The binder covers a surface of the DNA mismatch repair protein MutS from Oscillospiraceae that comprises the N-terminal strand of the sequence shown, a neighbouring helix and the loop after that helix. All structures and outcomes described here come from computation, not from experiment.

Target sequence: MKITRKSSSTLSVDIHGMREREAKFRLESLIENGSADITRLEIIHGFNGGTVLQSLVRSGLEAKRIKEIRPGDNSGQTIIILKQGEK

Starting minibinder, 94 residues: DDSLEAELARKKILDKARDRLAAAVLGGEVDEEKLEEVARELISAARKLYPKSPEEMREALAYLQDYIALKLLERGRTEKAEAFQEIFERVAAQ

A model of the two together, with the target as the first chain:
């Protein structure tokens, strides 16, 4: 998993080619440990290798901080909107 | 032997090591030599805590790598976060 920063509130997270179970664990941990200032994750999961990771990101994540999940700019990207702060 | 209490205790020890070693790289400017030193100590801690479970050990390693990279990114240290991710993967593969 490759993590980089796009802005003060946005991380880009590249999970393409990962096994589903590992991607789920690492994404849920990342969401839980992120500061309150991180409110948007842009998840790059790919499309041409199948839809397993897309389905995981769009419907398989279990994290309390998730406010909303939206399709990204293309089929290989999904946007996660996070609740601000711990409350 | 592998009770929920024992697993929670190992997690607390792991998180203590995580917090101490994170402070070593987040408190000021650090070079790649320091990043590698921290990576080696984190990897050693995970291996000691999960000697019987390769899956749990790999999960602990991924957790530590991602946590430090995340905290570096949150402080605007994008180049160091990228370097740390590469260093950690290289050292963990040894």
């Amino acid at each position: 998993m490759k993590i980089t920063r796009k802005s003060s509130s946005t991380l880009s997270v590249d999970i393409h080619g990962m096994r589903e179970r590992e991607a789920k664990f690492r994404l849920e941990s990342l969401i839980e440990n992120g500061s309150a200032d991180i409110t948007r994750l842009e998840i790059i999961h790919g499309f041409n290798g199948g839809t397993v990771l897309q389905s995981l990101v769009r419907s398989g994540l279990e994290a309390k901080r998730i406010k909303e999940i939206r399709p990204g700019d293309n089929s290989g990207q999904t946007i996660i909107i996070l609740k601000q702060g711990e409350k | 032997d592998d009770s929920l209490e024992a697993e929670l205790a190992r997690k607390k020890i792991l998180d203590k090591a995580r917090d101490r070693l994170a402070a070593a790289v987040l408190g000021g400017e650090v070079d790649e030599e320091k990043l590698e030193e921290v990576a080696r100590e984190l990897i050693s801690a995970a291996r000691k805590l999960y000697p019987k479970s390769p899956e749990e050990m790999r999960e602990a390693l991924a957790y530590l790598q991602d946590y430090i990279a995340l905290k570096l990114l949150e402080r605007g240290r994008t180049e160091k976060a990228e370097a740390f991710q590469e260093i950690f993967e290289r050292v963990a593969a040894q």

The binder meets this surface mainly through helix 3, with some help from helix 4. Each mutant is made from, and compared with, the best design so far, called the parent. Residues of MutS are marked "target"; all others belong to the binder.

## Mutant 1

L73A removes a leucine that lies against target Ile3, Thr4 and Arg5, while T78N and E82D alter helix 4 residues that only graze this strand. Computed binding goes up, and this mutant becomes the parent. Ala73 retains only target Ile3, but Asn78 packs against target Thr4 and Arg5 and hydrogen-bonds to the latter's backbone. Asp82 forms a salt bridge with target Lys2. The smaller residue at 73 may let helix 4 reach the strand.

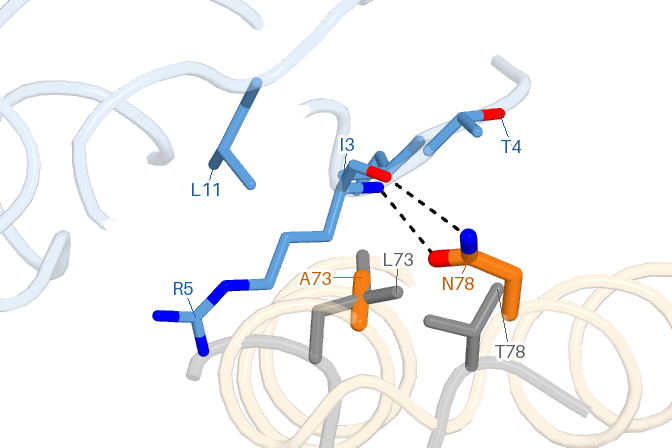
L73A and T78N beside target Ile3, Thr4, Arg5 and Leu11, with old side chains gray, new ones orange and target residues blue. Only one of the repeated predictions is pictured each time, with dashes for its possible hydrogen bonds; some don't hold up in repeat predictions, and the text doesn't count them.

## Mutant 2

V30A changes a loop residue outside the interface, A62F an alanine resting on target Arg26, and Q85K a glutamine hydrogen-bonded to the backbone of target Met1. The predicted effect is positive, and all three are carried forward. Phe62 spans target Glu22 and Arg26, and Lys85 lies along target Met1 and Lys2. Either could help by burying more of these long side chains.

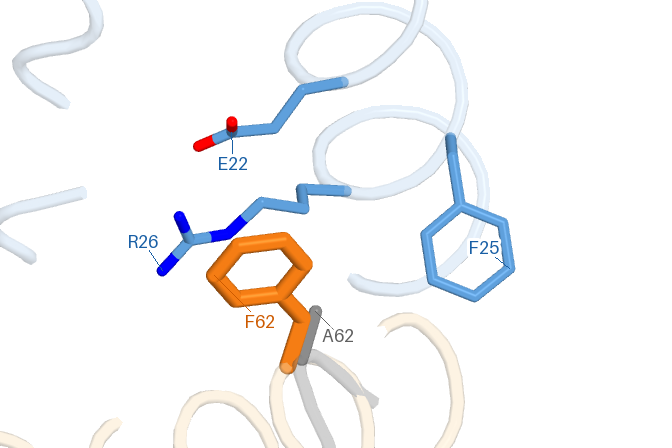
A62F with target Glu22, Phe25 and Arg26.

## Mutant 3

E32P and M57R affect residues without a stable target contact, and Q65E one that brushes target Arg26. The set is predicted to be neutral, so the parent stays. Glu65 gains a salt bridge to target Arg26, which may add little because Asp66 already pairs with that arginine.

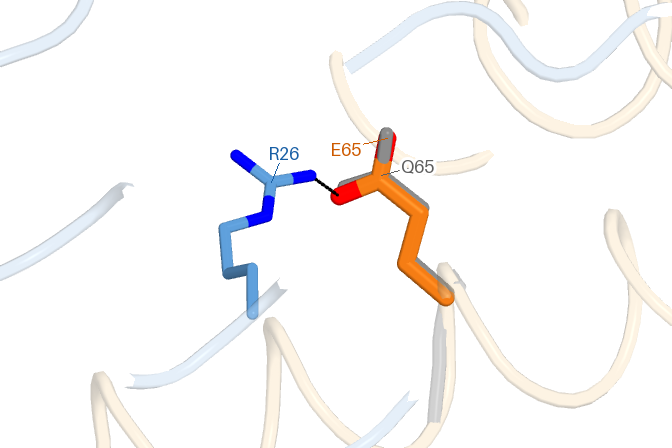
Q65E next to target Arg26.

## Mutant 4

A73L, N78E and K85Q replace the residues that cover the target from Met1 to Arg5. Computed binding goes down sharply. Leu73 keeps target Ile3 and makes a backbone hydrogen bond to target Arg5, but Glu78 and Gln85 hardly reach the target. Losing the packing and hydrogen bond of Asn78 is a plausible cause, although the mutations cannot be separated.

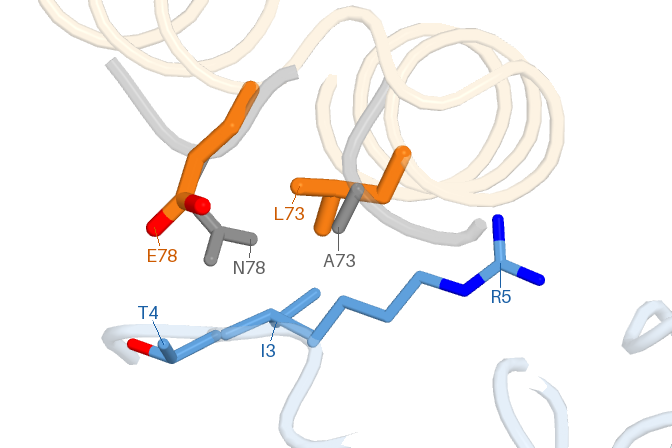
A73L and N78E with target Ile3, Thr4 and Arg5.

## Mutant 5

R18L and Y67N change residues that respectively skim and press against target Asn33, and L70Y replaces a leucine seated among target Ile3, Leu30 and Asn33. The mutant ranks far worse. Tyr70 reaches target Leu11, Leu30, Gly34 and Ser35, but Asn67 makes no lasting contact, and Lys71 and Glu74 lose their hydrogen bonds to target Asn33 and Ser35. The large ring probably displaces its neighbours.

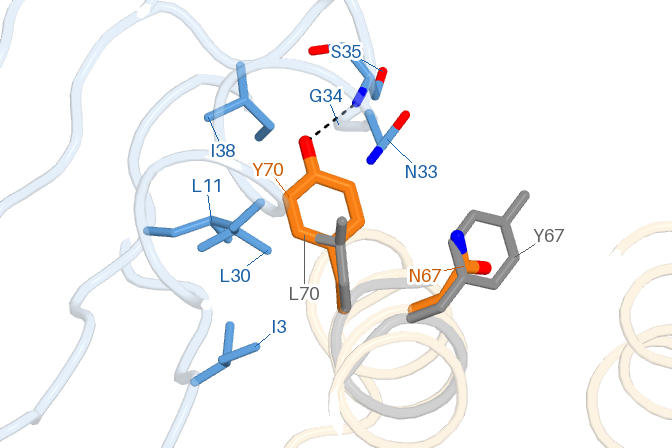
L70Y and Y67N among target Leu11, Leu30, Asn33, Gly34 and Ser35.

## Mutant 6

E55P removes the salt-bridge partner of target Arg21, F62Y adds a hydroxyl to the ring over target Glu22 and Arg26, and A81M enlarges a residue just touching target Ile3. The predicted effect is strongly negative. Tyr62 keeps the ring's contacts and Met81 packs against target Ile3, but Pro55 has no partner and Asn78 leaves the strand. Methionine may wedge helix 4 away, and proline may disturb helix 3.

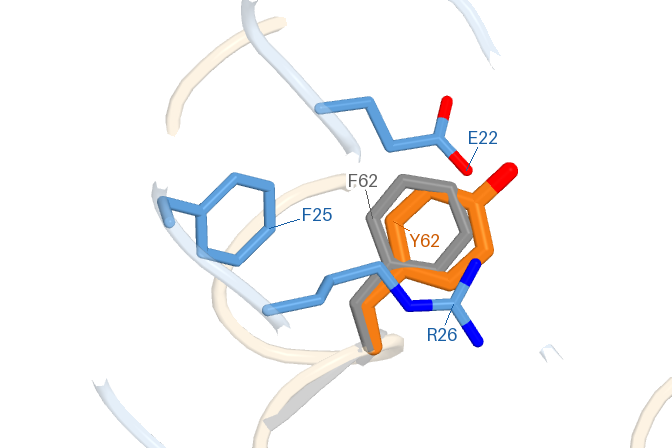
F62Y with target Glu22, Phe25 and Arg26.

## Mutant 7

R58M alters a residue with no steady partner, while A73L and A81D enlarge alanines in firm and slight contact, respectively, with target Ile3. The combination is predicted to be highly deleterious. No reliable complex is obtained, so new contacts cannot be assigned. Added bulk and charge may not fit so close to the strand.

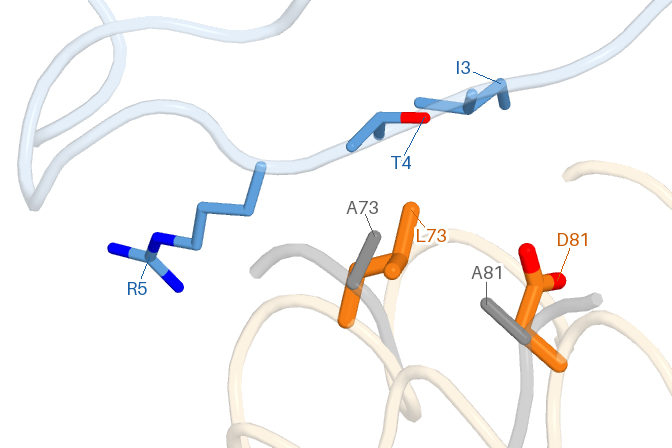
A73L and A81D near target Ile3, Thr4 and Arg5.

## Mutant 8

A69L and R75H change residues that graze target Ile3 and Arg5, respectively, and K85Q replaces the lysine on target Met1 and Lys2. Computed binding goes down. Leu69 packs against target Ile3, Gln85 hydrogen-bonds to the backbone of target Met1, and Arg18 and Arg58 gain polar contacts. These gains apparently fail to offset the packing that Lys85 and Asp66 provided at the target's N-terminus.

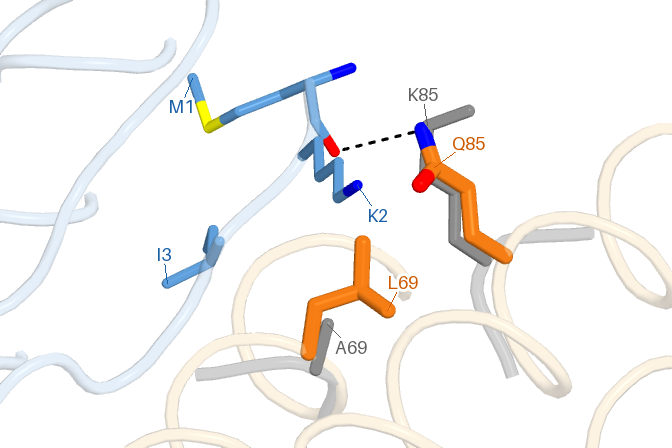
K85Q and A69L with target Met1, Lys2 and Ile3.

## Mutant 9

E55P removes the glutamate paired with target Arg21, Q65R changes a residue at the edge of target Arg26, and L70E replaces the leucine on target Ile3, Leu30 and Asn33. This mutant ranks far worse, and its placement on the target is uncertain. A carboxylate in a largely hydrophobic site is a likely liability, as are the lost salt bridge and a positive charge beside target Arg26.

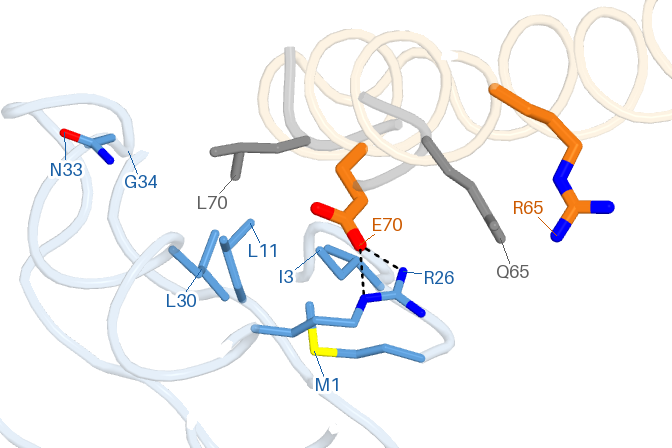
L70E and Q65R with target Ile3, Arg26, Leu30 and Asn33.

## Mutant 10

E55N replaces the partner of target Arg21, E74K reverses the charge of a residue hydrogen-bonded to target Arg5 and Ser35, and R75H alters one that skims target Arg5. Computed binding falls steeply, and no dependable binding mode emerges. Removing two acidic side chains near target arginines may spoil the charge match, but there are no contacts to confirm this.

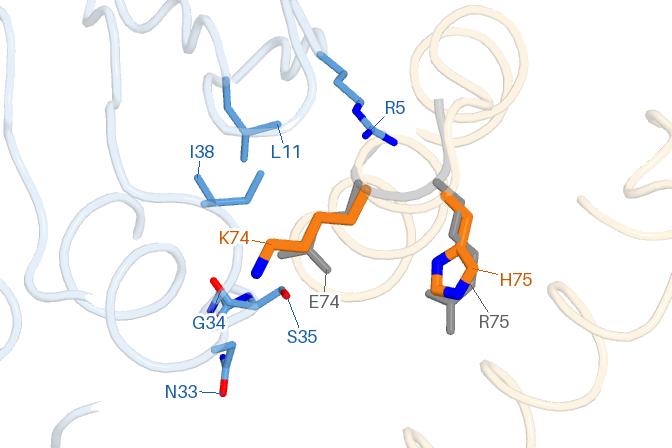
E74K and R75H, laid onto the parent's pose, with target Arg5, Leu11, Ser35 and Ile38.

## Mutant 11

L21E and R58Q change residues lacking stable target contacts, and Y63F trims a tyrosine loosely adjoining target Phe25, Ser29 and Asn33. The mutant ranks about level with the parent and is not kept. Phe63 still brushes target Phe25 and Asn33, suggesting that the hydroxyl contributes little.

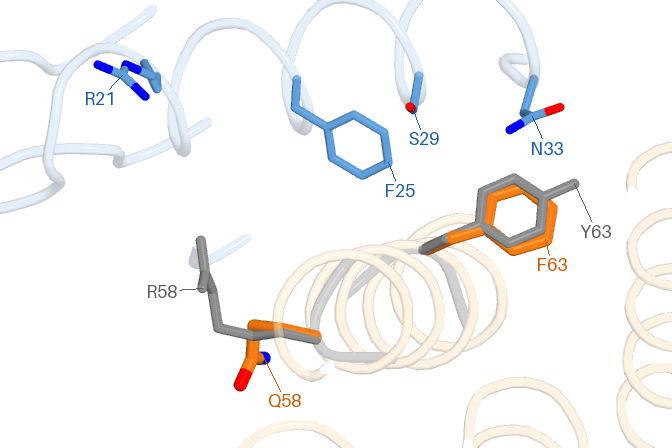
Y63F and R58Q with target Arg21, Phe25, Ser29 and Asn33.

## Mutant 12

E59Q alters the residue on target Phe25, L70I the leucine on target Ile3, Leu30 and Asn33, and N78S the asparagine on target Thr4 and Arg5. The predicted effect is strongly negative. Gln59 keeps its contact, but Ile70 loses target Asn33, and Ser78 no longer packs against target Arg5 despite retaining the hydrogen bond. Exact side-chain shape seems to matter at 70, 78 or both.

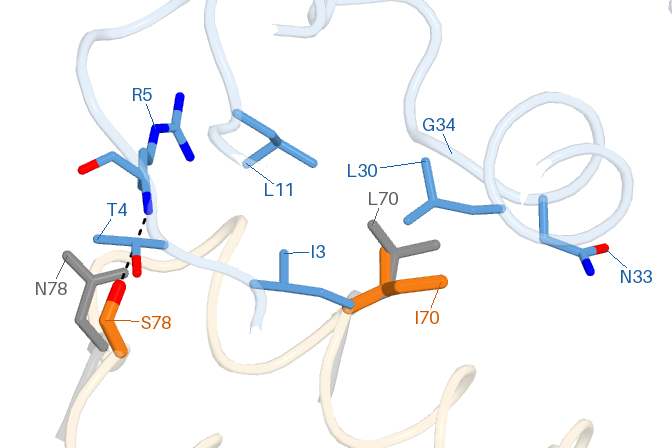
L70I and N78S with target Ile3, Thr4, Arg5, Leu30 and Asn33.

## Mutant 13

E55K reverses the charge facing target Arg21, L70A shortens the leucine on target Ile3, Leu30 and Asn33, and K85Q replaces the lysine on target Met1 and Lys2. Together they are predicted to be deleterious. The salt bridge disappears, Ala70 scarcely reaches the target, and Gln85 trades packing for a hydrogen bond to the target backbone. Neighbouring contacts rearrange, perhaps around the space the leucine leaves.

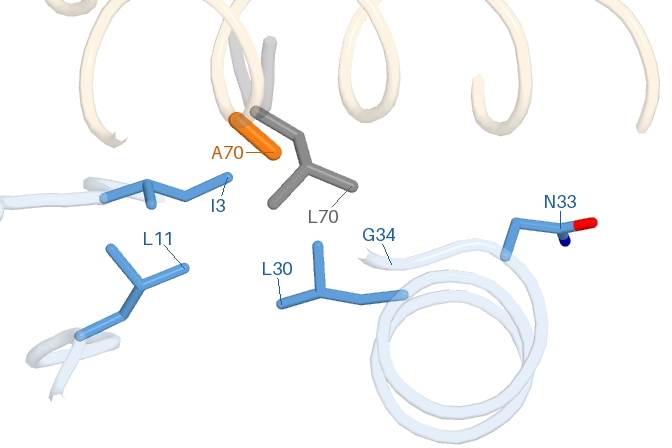
L70A with target Ile3, Leu11, Leu30 and Asn33.

## Mutant 14

A23K and Q94E lie outside the interface, while E59L replaces a glutamate resting on target Phe25. Computed binding is essentially unchanged, and the parent is retained. Leu59 packs against the same ring, so this contact probably relies on the side chain's carbon atoms more than on its charge.

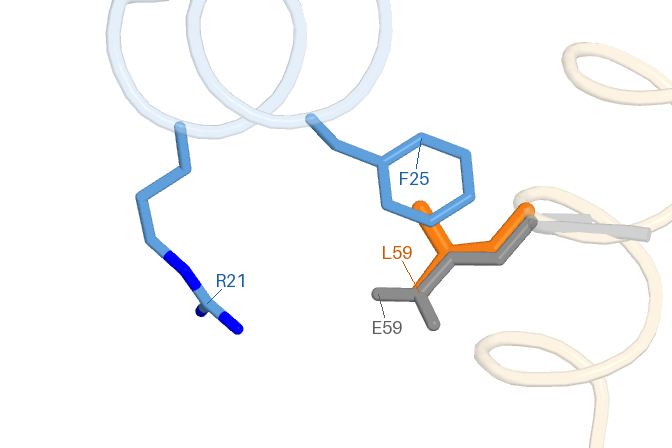
E59L beside target Arg21 and Phe25.

## Mutant 15

E59D shortens the residue on target Phe25, F62N replaces the ring over target Glu22 and Arg26, and Y67F trims the tyrosine on target Asn33. The predicted effect is neutral, leaving the parent in place. Asp59 adds a salt bridge to target Arg21, Asn62 hydrogen-bonds to target Glu22 and Arg26, and Phe67 keeps its contact. The new polar interactions may compensate for the lost ring.

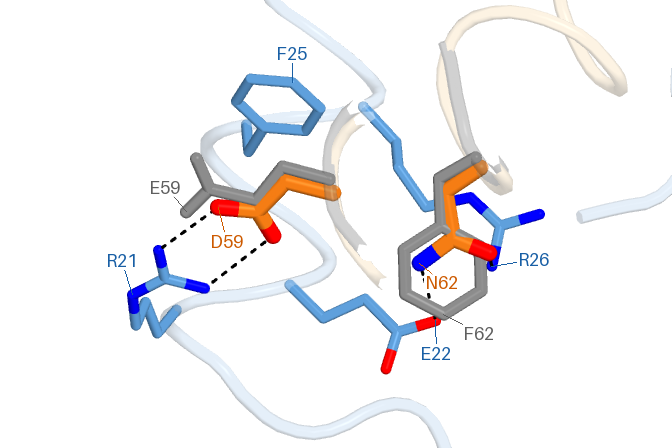
F62N and E59D with target Arg21, Glu22, Phe25 and Arg26.

## Mutant 16

E59G and F62A strip side chains that cover target Phe25, Glu22 and Arg26, and N78T changes the residue on target Thr4 and Arg5. Computed binding goes down by a wide margin. Gly59 nearly loses contact, Ala62 keeps only target Arg26, and Thr78 keeps only target Thr4, without the hydrogen bond. Thinner packing on both helix and strand is the likely cause, and glycine may also loosen helix 3.

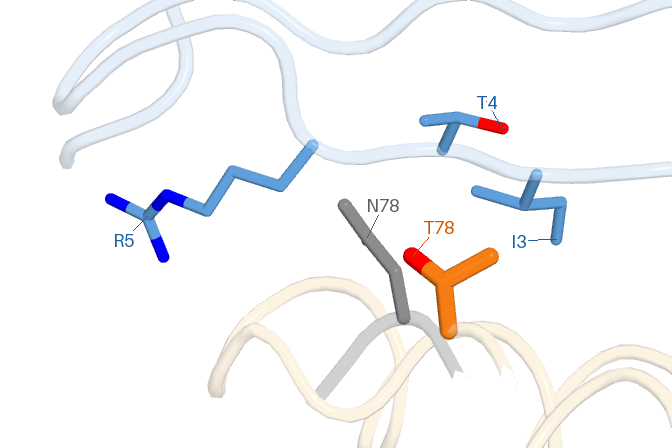
N78T with target Ile3, Thr4 and Arg5.

## Mutant 17

F62Y modifies the ring over target Glu22 and Arg26, Y67S removes the ring on target Asn33, and A73M enlarges the alanine on target Ile3. The mutant ranks far below the parent and cannot be placed with confidence. Crowding at 73 and lost packing at 67 are possible reasons, consistent with earlier mutants.

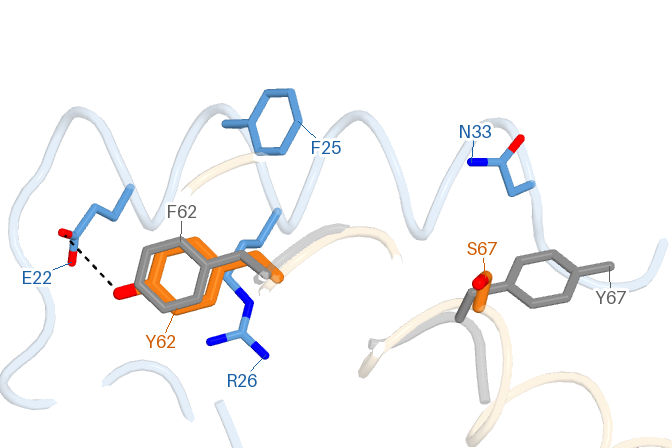
F62Y and Y67S with target Glu22, Phe25, Arg26 and Asn33.

## Mutant 18

Y63F alters a light contact with the target helix, K71R replaces a lysine hydrogen-bonded to the backbone of target Asn33, and D82E lengthens an aspartate that, in this parent, only grazes target Lys2 and Ile3. The predicted effect is negative. Phe63 remains peripheral, Arg71 keeps the hydrogen bond and Glu82 packs against target Lys2, so the contacts do not explain the decline.

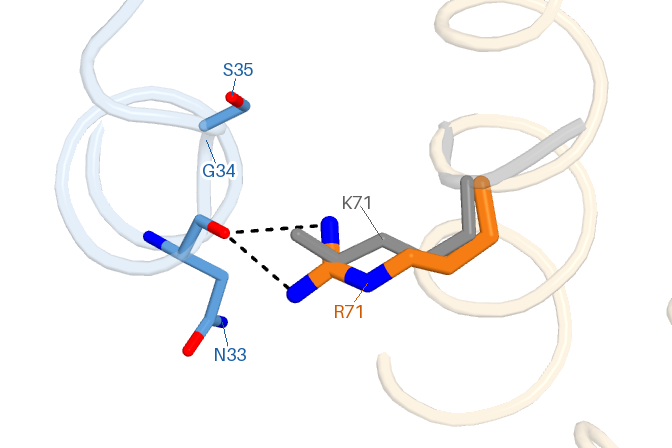
K71R beside target Asn33, Gly34 and Ser35.

## Mutant 19

F62W enlarges the ring over target Glu22 and Arg26, Q65I changes a marginal neighbour of target Arg26, and N78D puts a charge on the residue against target Thr4 and Arg5. This mutant ranks worse. Trp62 additionally reaches target Phe25 and Ile65 stays marginal. Asp78 keeps the hydrogen bond but stops packing against target Arg5, and Lys85 loses target Met1. These losses may outweigh the gain on the helix.

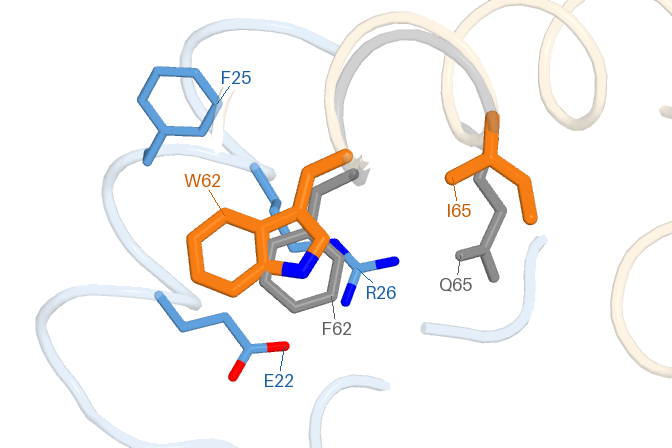
F62W and Q65I with target Glu22, Phe25 and Arg26.

## Final design and the target's preferences

The best design overall is mutant 2, which carries V30A, A62F, L73A, T78N, E82D and Q85K. Its computed binding is far better than that of the starting design, and its interface is predicted with confidence.

Final sequence: DDSLEAELARKKILDKARDRLAAAVLGGEADEEKLEEVARELISAARKLYPKSPEEMREALFYLQDYIALKLAERGRNEKADAFKEIFERVAAQ

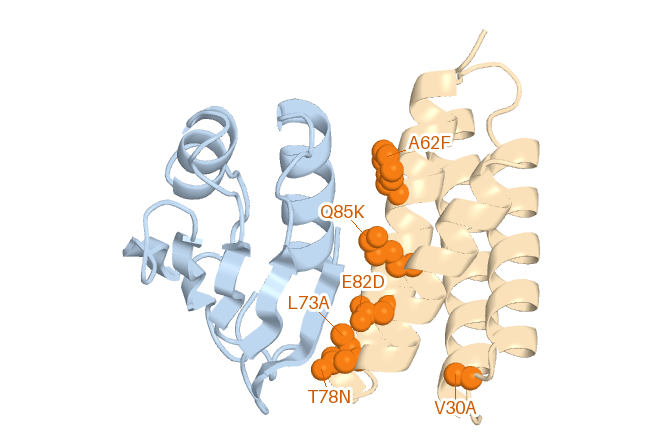
The final complex, with the target pale blue, the binder pale orange and side chains that differ from the start as orange spheres.

Because every mutant combines several mutations, preferences at single positions are inferences. Along the target's N-terminal strand, the predictions favor a small alanine at binder position 73, an asparagine at 78 that both packs and hydrogen-bonds to the target backbone, and a lysine at 85 over target Met1 and Lys2. In the middle of the interface they favor leucine at 70 and an aromatic ring at 67, with Lys71 and Glu74 holding the backbone of target Asn33 and Ser35.

On the target helix, the favored design pairs Glu55 with target Arg21 and Asp66 with target Arg26. Position 59 accepts glutamate, aspartate or leucine against target Phe25. Position 62 suits phenylalanine or, at least alongside Asp59 and Phe67, a hydrogen-bonding asparagine.

The predictions disfavor designs that enlarge Ala73 or Ala81, remove the acids at 55 or 74, put a small polar residue at 67, or replace Leu70 or Asn78, even with close chemical relatives.